User: What is the target?

Advisor: A beta-hydroxyacyl-ACP dehydratase, a type of fatty acid synthesis enzyme, from unclassified Nitrosomonadales.

User: The sequences follow.

Target: MTELKFQFPANHPCAAGHFPGNPIIPGALLLDHALACIAADLSIHNAVWHVKSAKFPQPARPGDEIFAKYTFSPGGEIRFECAVSGNKVLSGIARNQPATGAGLKL

Starting 89-residue minibinder: GDYDSEVKTFYIGDYVVYISFESLDDDDDEDAPAYLFLFVRKPSEISANNFNPRYMKVREVTKRSRKYFDKFYKELKEEAKELVKELEQ

Here is the predicted structure of the unmutated complex.
Amino acid sequence: MTELKFQFPANHPCAAGHFPGNPIIPGALLLDHALACIAADLSIHNAVWHVKSAKFPQPARPGDEIFAKYTFSPGGEIRFECAVSGNKVLSGIARNQPATGAGLKL
Amino acid sequence: GDYDSEVKTFYIGDYVVYISFESLDDDDDEDAPAYLFLFVRKPSEISANNFNPRYMKVREVTKRSRKYFDKFYKELKEEAKELVKELEQ
């Protein structure tokens, strides 16, 4: 598996008014979808993520083809990146934690 | 870049919660628009194309509000609890 691909529809409502004349996928939603794709690739159902870091160097927009990749680090952390046309739009570090149903506070 | 986002995540029961501050990183106009986002989702609803707007709340603020994000975060955490209660009904 070399890269994962996902895309928000060009008319996705998440960018309505964010920003006027300049639609951008909110960082929270981009992060959520990236982690969901990674969990699916790892065959983890109902994944619970502890996010240590998330940075958004460039905007991602509705309609963009977004390519995600990740690696495991010692200790069970994943490092992940998303790119659009070779430009990084998200990078981060997270750890999958078994779900207990309790809220996770950081 | 010309975009800035700070995102905080946590869980309430089975719901993942995202709270973020979103702005354009264009100049030093402190009165330029910025946004506070609250987004919740069940882990079982895993789809990039499965978006339900009832799970998202948006508040327009200004870039000057960035320094008060910790205060807004505490307020939005309480709103997240209320939203989860409504979604569970």

Where is the site?

Advisor: The binder's strands and a loop cover the target's His18–Phe19 loop, the helix bearing Ala28, Asp32 and His33, and the strand at Trp49. All structures and binding changes here are computed, not measured. Each round modifies the template, the best design so far.

User: How's binding affected by Y11I+V16I+A48S+F51Y?

Advisor: It isn't, really, in the prediction. Ile11 keeps the target's Val48 but loses the hydrogen bond to Trp49's backbone, and Ser48 releases His33. New contacts from binder Tyr51 and Met56 to target Cys14 may compensate.

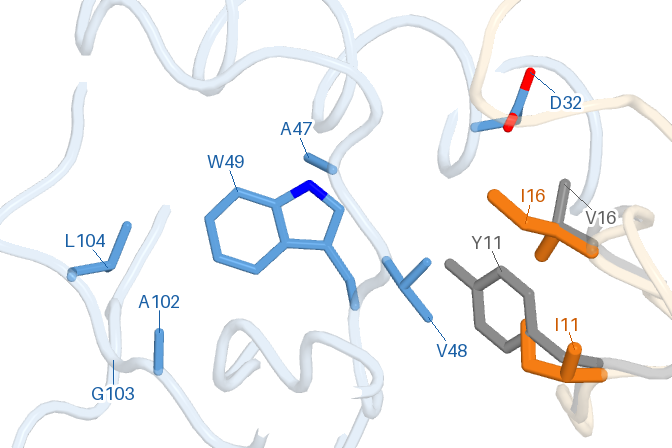
Y11I and V16I near target Asp32, Val48 and Trp49, with old side chains gray, new ones orange and target residues blue. The close-ups each come from a single predicted structure, whose polar contacts are dashed; the description keeps to bonds found in a majority of the models.

User: With S5Q+R41L+S47D, is binding tightened or loosened?

Advisor: Greatly loosened, by the look of the model. Gln5 gains a hydrogen bond to the target's Gly27 backbone, but position 47 loses one to His33. Uncharged Leu41 cannot keep arginine's salt bridge to target Asp32, plausibly the main cost.

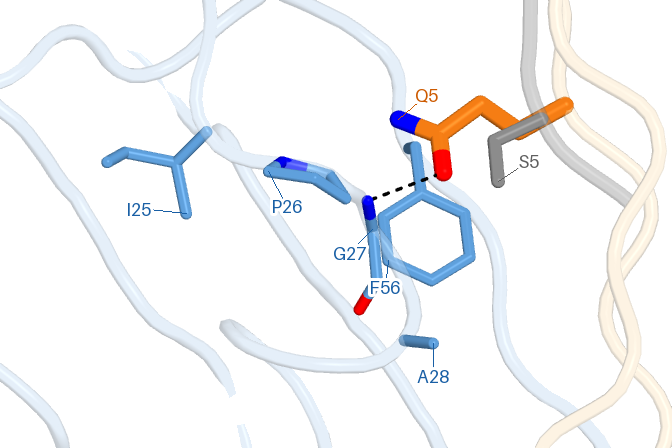
S5Q beside target Gly27 and Phe56.

User: For F10M+Y11F+G13M, indicate the direction of any change in binding.

Advisor: Downward: predicted binding deteriorates. Phe11 lacks the hydroxyl and loses the bond to target Trp49's backbone, while neither methionine finds steady contact. Ile11 lost that bond without a net penalty, so it may not explain everything.

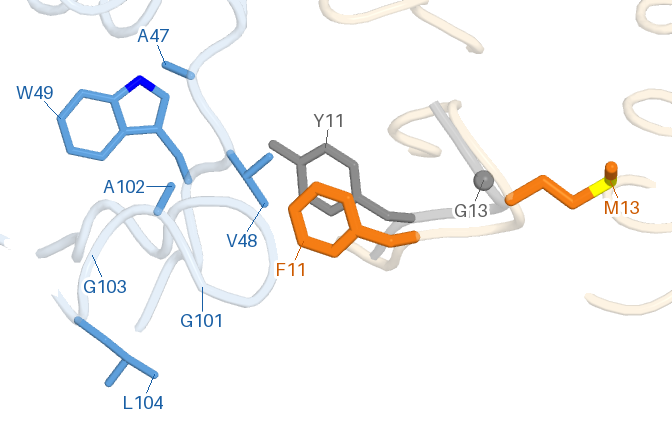
Y11F and G13M near target Val48, Trp49 and Gly103.

User: Does F10A+Y18F+S23A+I46M reduce affinity?

Advisor: Yes, it reduces predicted affinity. Phe18, on the second strand, loses its hydrogen bond to target Asp32 and its contact with Ala28. Binder Tyr3 also loses its bond to target Gly27. Met46 still meets target Ala36, as isoleucine does.

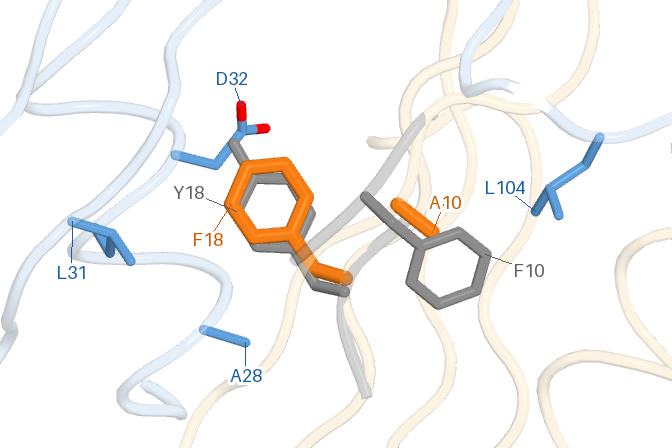
Y18F and F10A with target Ala28, Leu31, Asp32 and Leu104.

User: How's binding affected by S5D+F10R+F37T+R41Q?

Advisor: Very negatively, in the prediction, with no reliable docking arrangement. The template's Phe37 rests on target His18 and Pro26, and its Arg41 pairs with Asp32. Giving up both the ring and the charge may be too much.

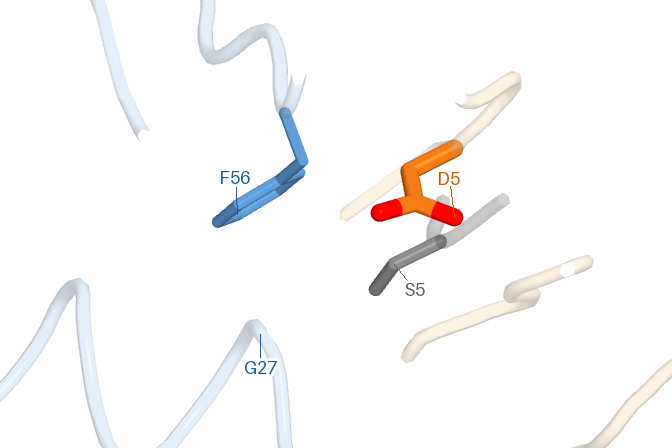
S5D near target Gly27 and Phe56.

User: Does D2G+P33N+Y35F tighten or loosen binding?

Advisor: Seemingly neither, as modelled. Phe35 loses the hydrogen bond to the target's Gly17 backbone but still covers His18 and Phe19, suggesting that the ring matters more than the hydroxyl. Binder positions 2 and 33 are peripheral.

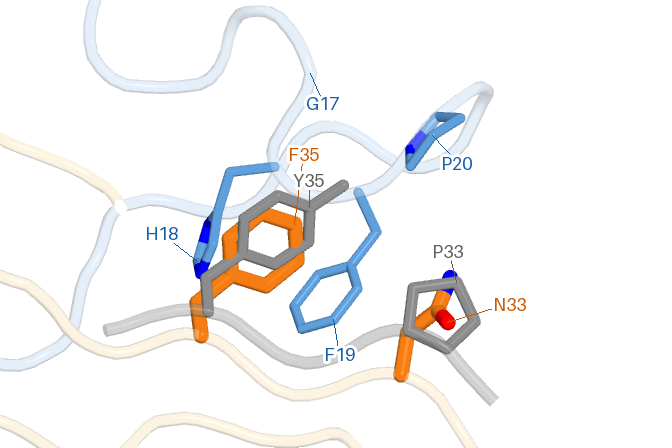
Y35F and P33N by target Gly17, His18 and Phe19.

User: Which way does binding move with G1R+D14A+Y18F+L24A?

Advisor: Downward: computed binding deteriorates. Phe18 again forfeits the bond to target Asp32, and small Ala24 no longer reaches Phe19. Binder Tyr3 also leaves target His18, Phe19 and Gly27, so that loop looks less well covered.

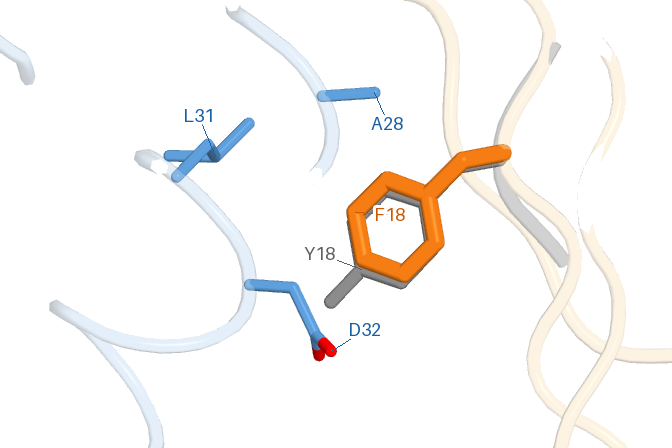
Y18F facing target Ala28, Leu31 and Asp32.

User: Does Y18I+P43Q+F51T reduce affinity?

Advisor: No, predicted affinity stays about as is. Ile18 keeps only packing against target Asp32. However, Gln43 hydrogen-bonds to the target backbone at Asn46 and Ala47, and Thr51 swaps phenylalanine's packing on His12 for hydrogen bonds to it. Gains may offset losses.

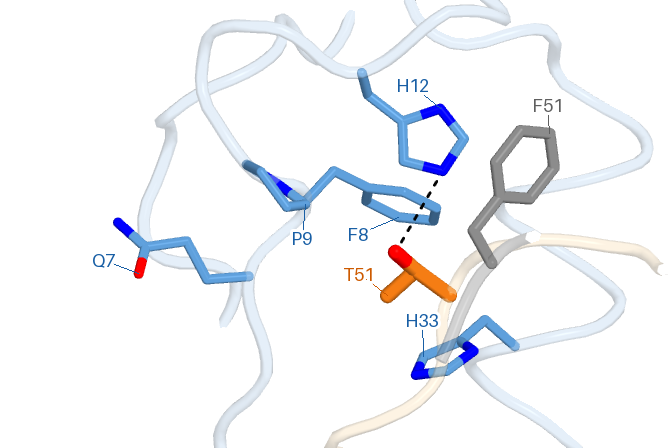
F51T near target Phe8, His12 and His33, with the old binder laid onto the new pose.

User: How's binding affected by E22N+P33I+A48P?

Advisor: Positively, in the prediction, and this becomes the template. The contacts don't readily explain it: Asn22 gives up glutamate's bond to target Gly27, Pro48 only grazes His33, and Ile33 hardly reaches Phe19. Proline may stiffen the binder's loop.

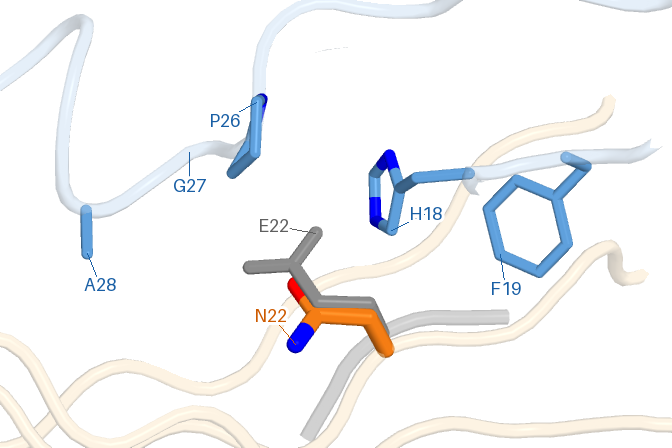
E22N near target His18, Pro26 and Gly27.

User: With Y18F+L24M+N49R, is binding tightened or loosened?

Advisor: Sharply loosened, the model suggests. Phe18 keeps its packing but cannot hydrogen-bond to target Asp32. Met24 adds contact with target Ile24, and Arg49 finds no steady partner. The missing hydroxyl is a suspect, though the contacts hardly explain so large a drop.

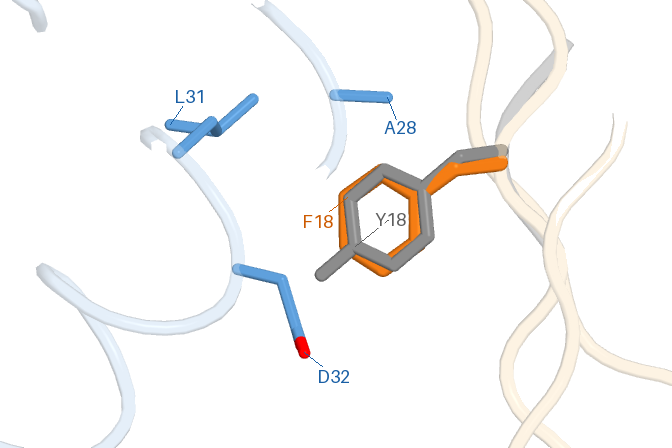
Y18F beside target Ala28, Leu31 and Asp32.

User: For F37W+R41E+P48E, what is the direction of change?

Advisor: Steeply downward: predicted binding deteriorates, and no trustworthy pose emerges. Glu41 would put a negative charge where arginine pairs with target Asp32, and bulky Trp37 might crowd target Pro26 and Ala28.

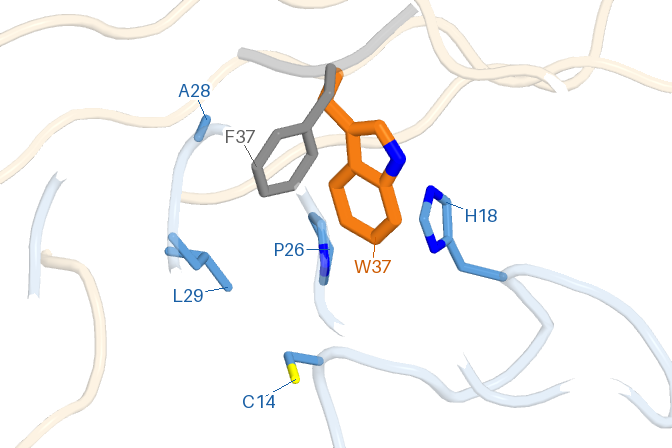
F37W near target Pro26 and Ala28, with the variant laid onto the earlier design's pose.

User: Does N22D+F37L+P43I reduce affinity?

Advisor: No, it raises predicted affinity, and all three substitutions enter the template. Where asparagine only brushed target His18, Asp22 hydrogen-bonds to it, a natural pairing of carboxylate and imidazole. Leu37 sits more lightly on target Pro26 than phenylalanine, Ile43 keeps the contact with Asn46, and binder Pro48 now reaches target Ala40.

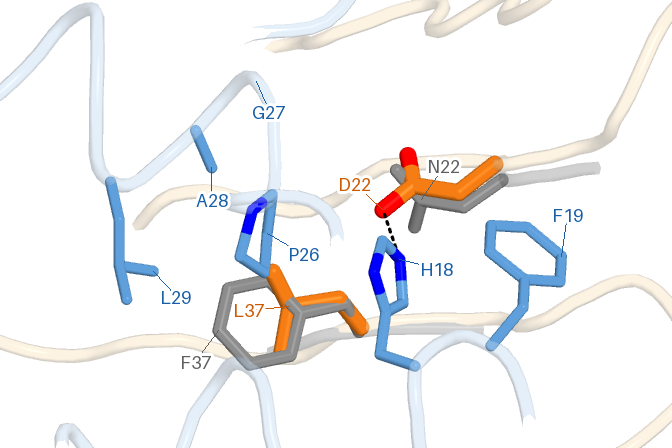
N22D and F37L near target His18, Pro26 and Ala28.

User: How's binding affected by T9Q+F39L+F51T+M56F?

Advisor: Positively, as computed, giving a new template. Gln9, longer than threonine, hydrogen-bonds to target Trp49's backbone. Thr51 keeps contact with target Phe8 and His33 and adds hydrogen bonds to His12. Leu39 trades the target's charged Asp32 for nonpolar Ala28, a better chemical match, while binder Phe56 lies against target Cys14 and Pro26. The credit can't be divided.

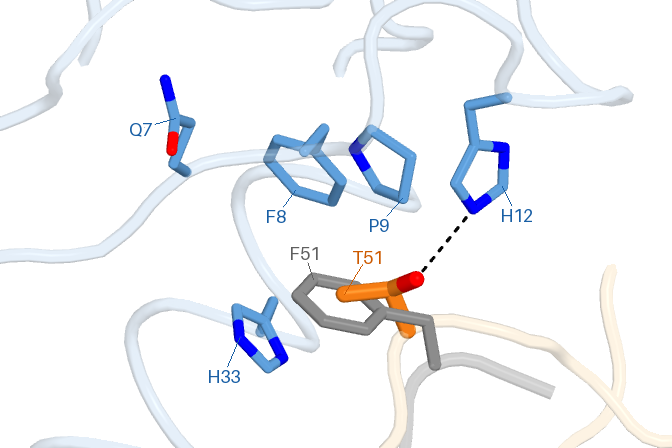
F51T by target Phe8, His12 and His33.

User: Is binding tighter or looser with Q9L+L39M+P48S+F56M?

Advisor: Far looser, going by the model, which cannot place the binder with confidence. Leu9's side chain cannot hydrogen-bond to target Trp49. Serine also replaces Pro48, which in this template nestles against target Cys37 and Ala40 and bonds to His33 through its backbone.

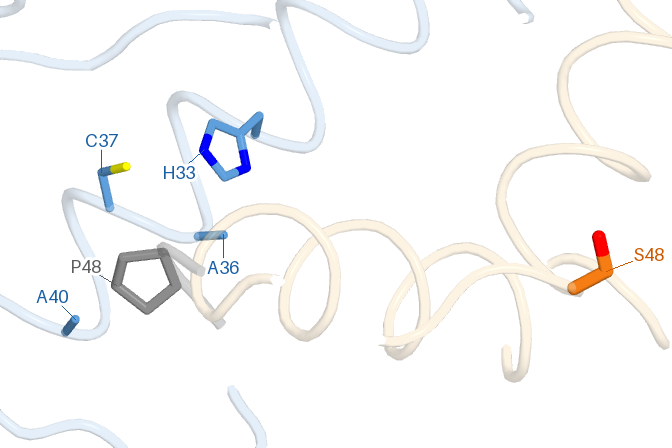
P48S near target His33, Cys37 and Ala40, with the variant laid onto the earlier design's pose.

User: Indicate the direction of change for Q9V+G13W+P48E.

Advisor: Strongly downward: expected binding deteriorates, again without a dependable pose. Val9 lacks glutamine's amide, Glu48 would bring charge to the target's nonpolar Cys37–Ala40 patch, and Trp13 could strain a loop that has glycine in the template.

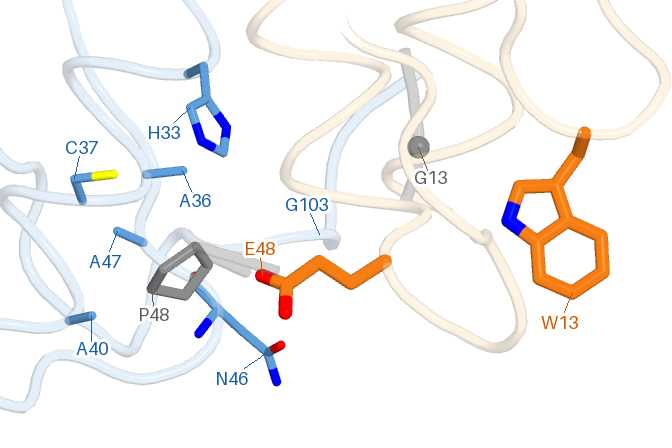
P48E and G13W near target Cys37, Ala40 and Gly103, with the variant laid onto the earlier design's pose.

User: Does Y11F+D22E+L39N reduce affinity?

Advisor: Yes, the prediction is that it does. Phe11 loses the bond to target Trp49, polar Asn39 leaves Ala28, and binder Tyr18 loses its bond to target Asp32. Glu22 keeps the bond to target His18 and adds one to Gly27, so it seems a less likely cause.

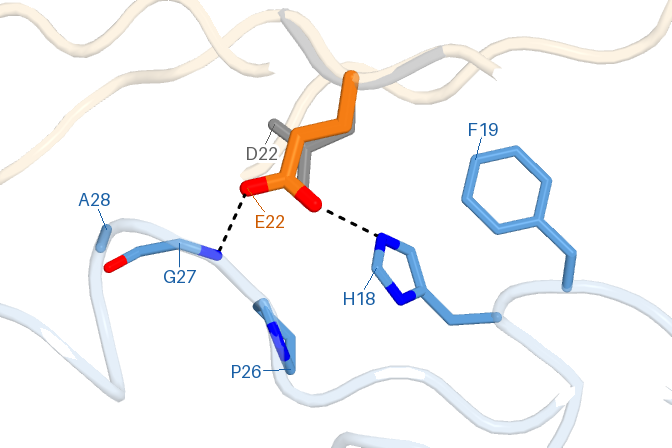
D22E beside target His18, Pro26 and Gly27.

User: How's binding affected by V7D+L24V+N50T+E88Y?

Advisor: Negatively, as modelled. Asp7 hydrogen-bonds to the target's Ala28 backbone but puts a charge against Phe56, where valine probably suits better. Val24 still meets target Phe19, while binder Pro48 slips off target Cys37 and Ala40.

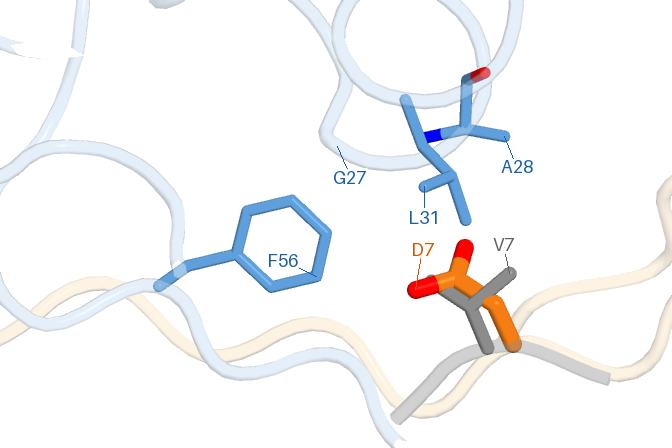
V7D against target Ala28 and Phe56.

User: Which design is best overall?

Advisor: The template formed by T9Q+F39L+F51T+M56F. It has a confidently modelled interface and is predicted to bind far better than the start, from which it differs by T9Q+E22D+P33I+F37L+F39L+P43I+A48P+F51T+M56F.

Final sequence: GDYDSEVKQFYIGDYVVYISFDSLDDDDDEDAIAYLLLLVRKISEISPNNTNPRYFKVREVTKRSRKYFDKFYKELKEEAKELVKELEQ

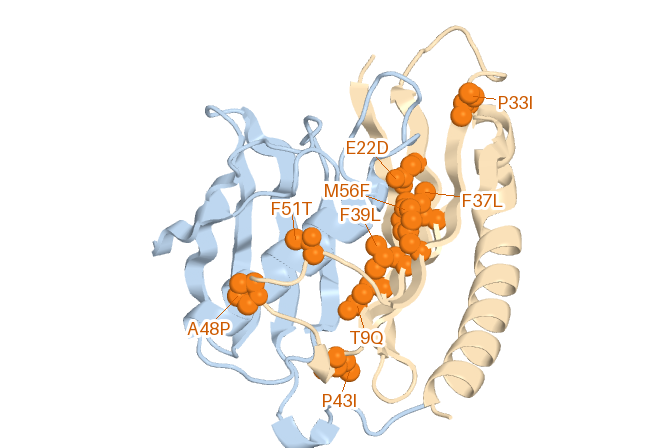
The final complex, with the target pale blue, the binder pale orange and side chains that differ from the start as orange spheres.

User: What does this target want from a binder?

Advisor: Substitutions always come in groups, so single positions are inferences. The predictions favor binder Arg41 and Tyr18 at target Asp32, and binder Gln9 and Tyr11 hydrogen-bonding to target Trp49's backbone. They also favor an acid at binder position 22 for target His18, and a small hydroxyl side chain at 51 for target His12.

Around these, they favor nonpolar cover: binder Tyr3, Leu24 and an aromatic ring at 35 over target Phe19; binder Val7, Leu37, Leu39 and Phe56 around target Pro26–Leu29; and binder Pro48 against target Cys37 and Ala40.

They argue against removing the positive charge at binder position 41, putting phenylalanine at 11 or 18, replacing Gln9 or Pro48, and introducing polar side chains at 7 or 39.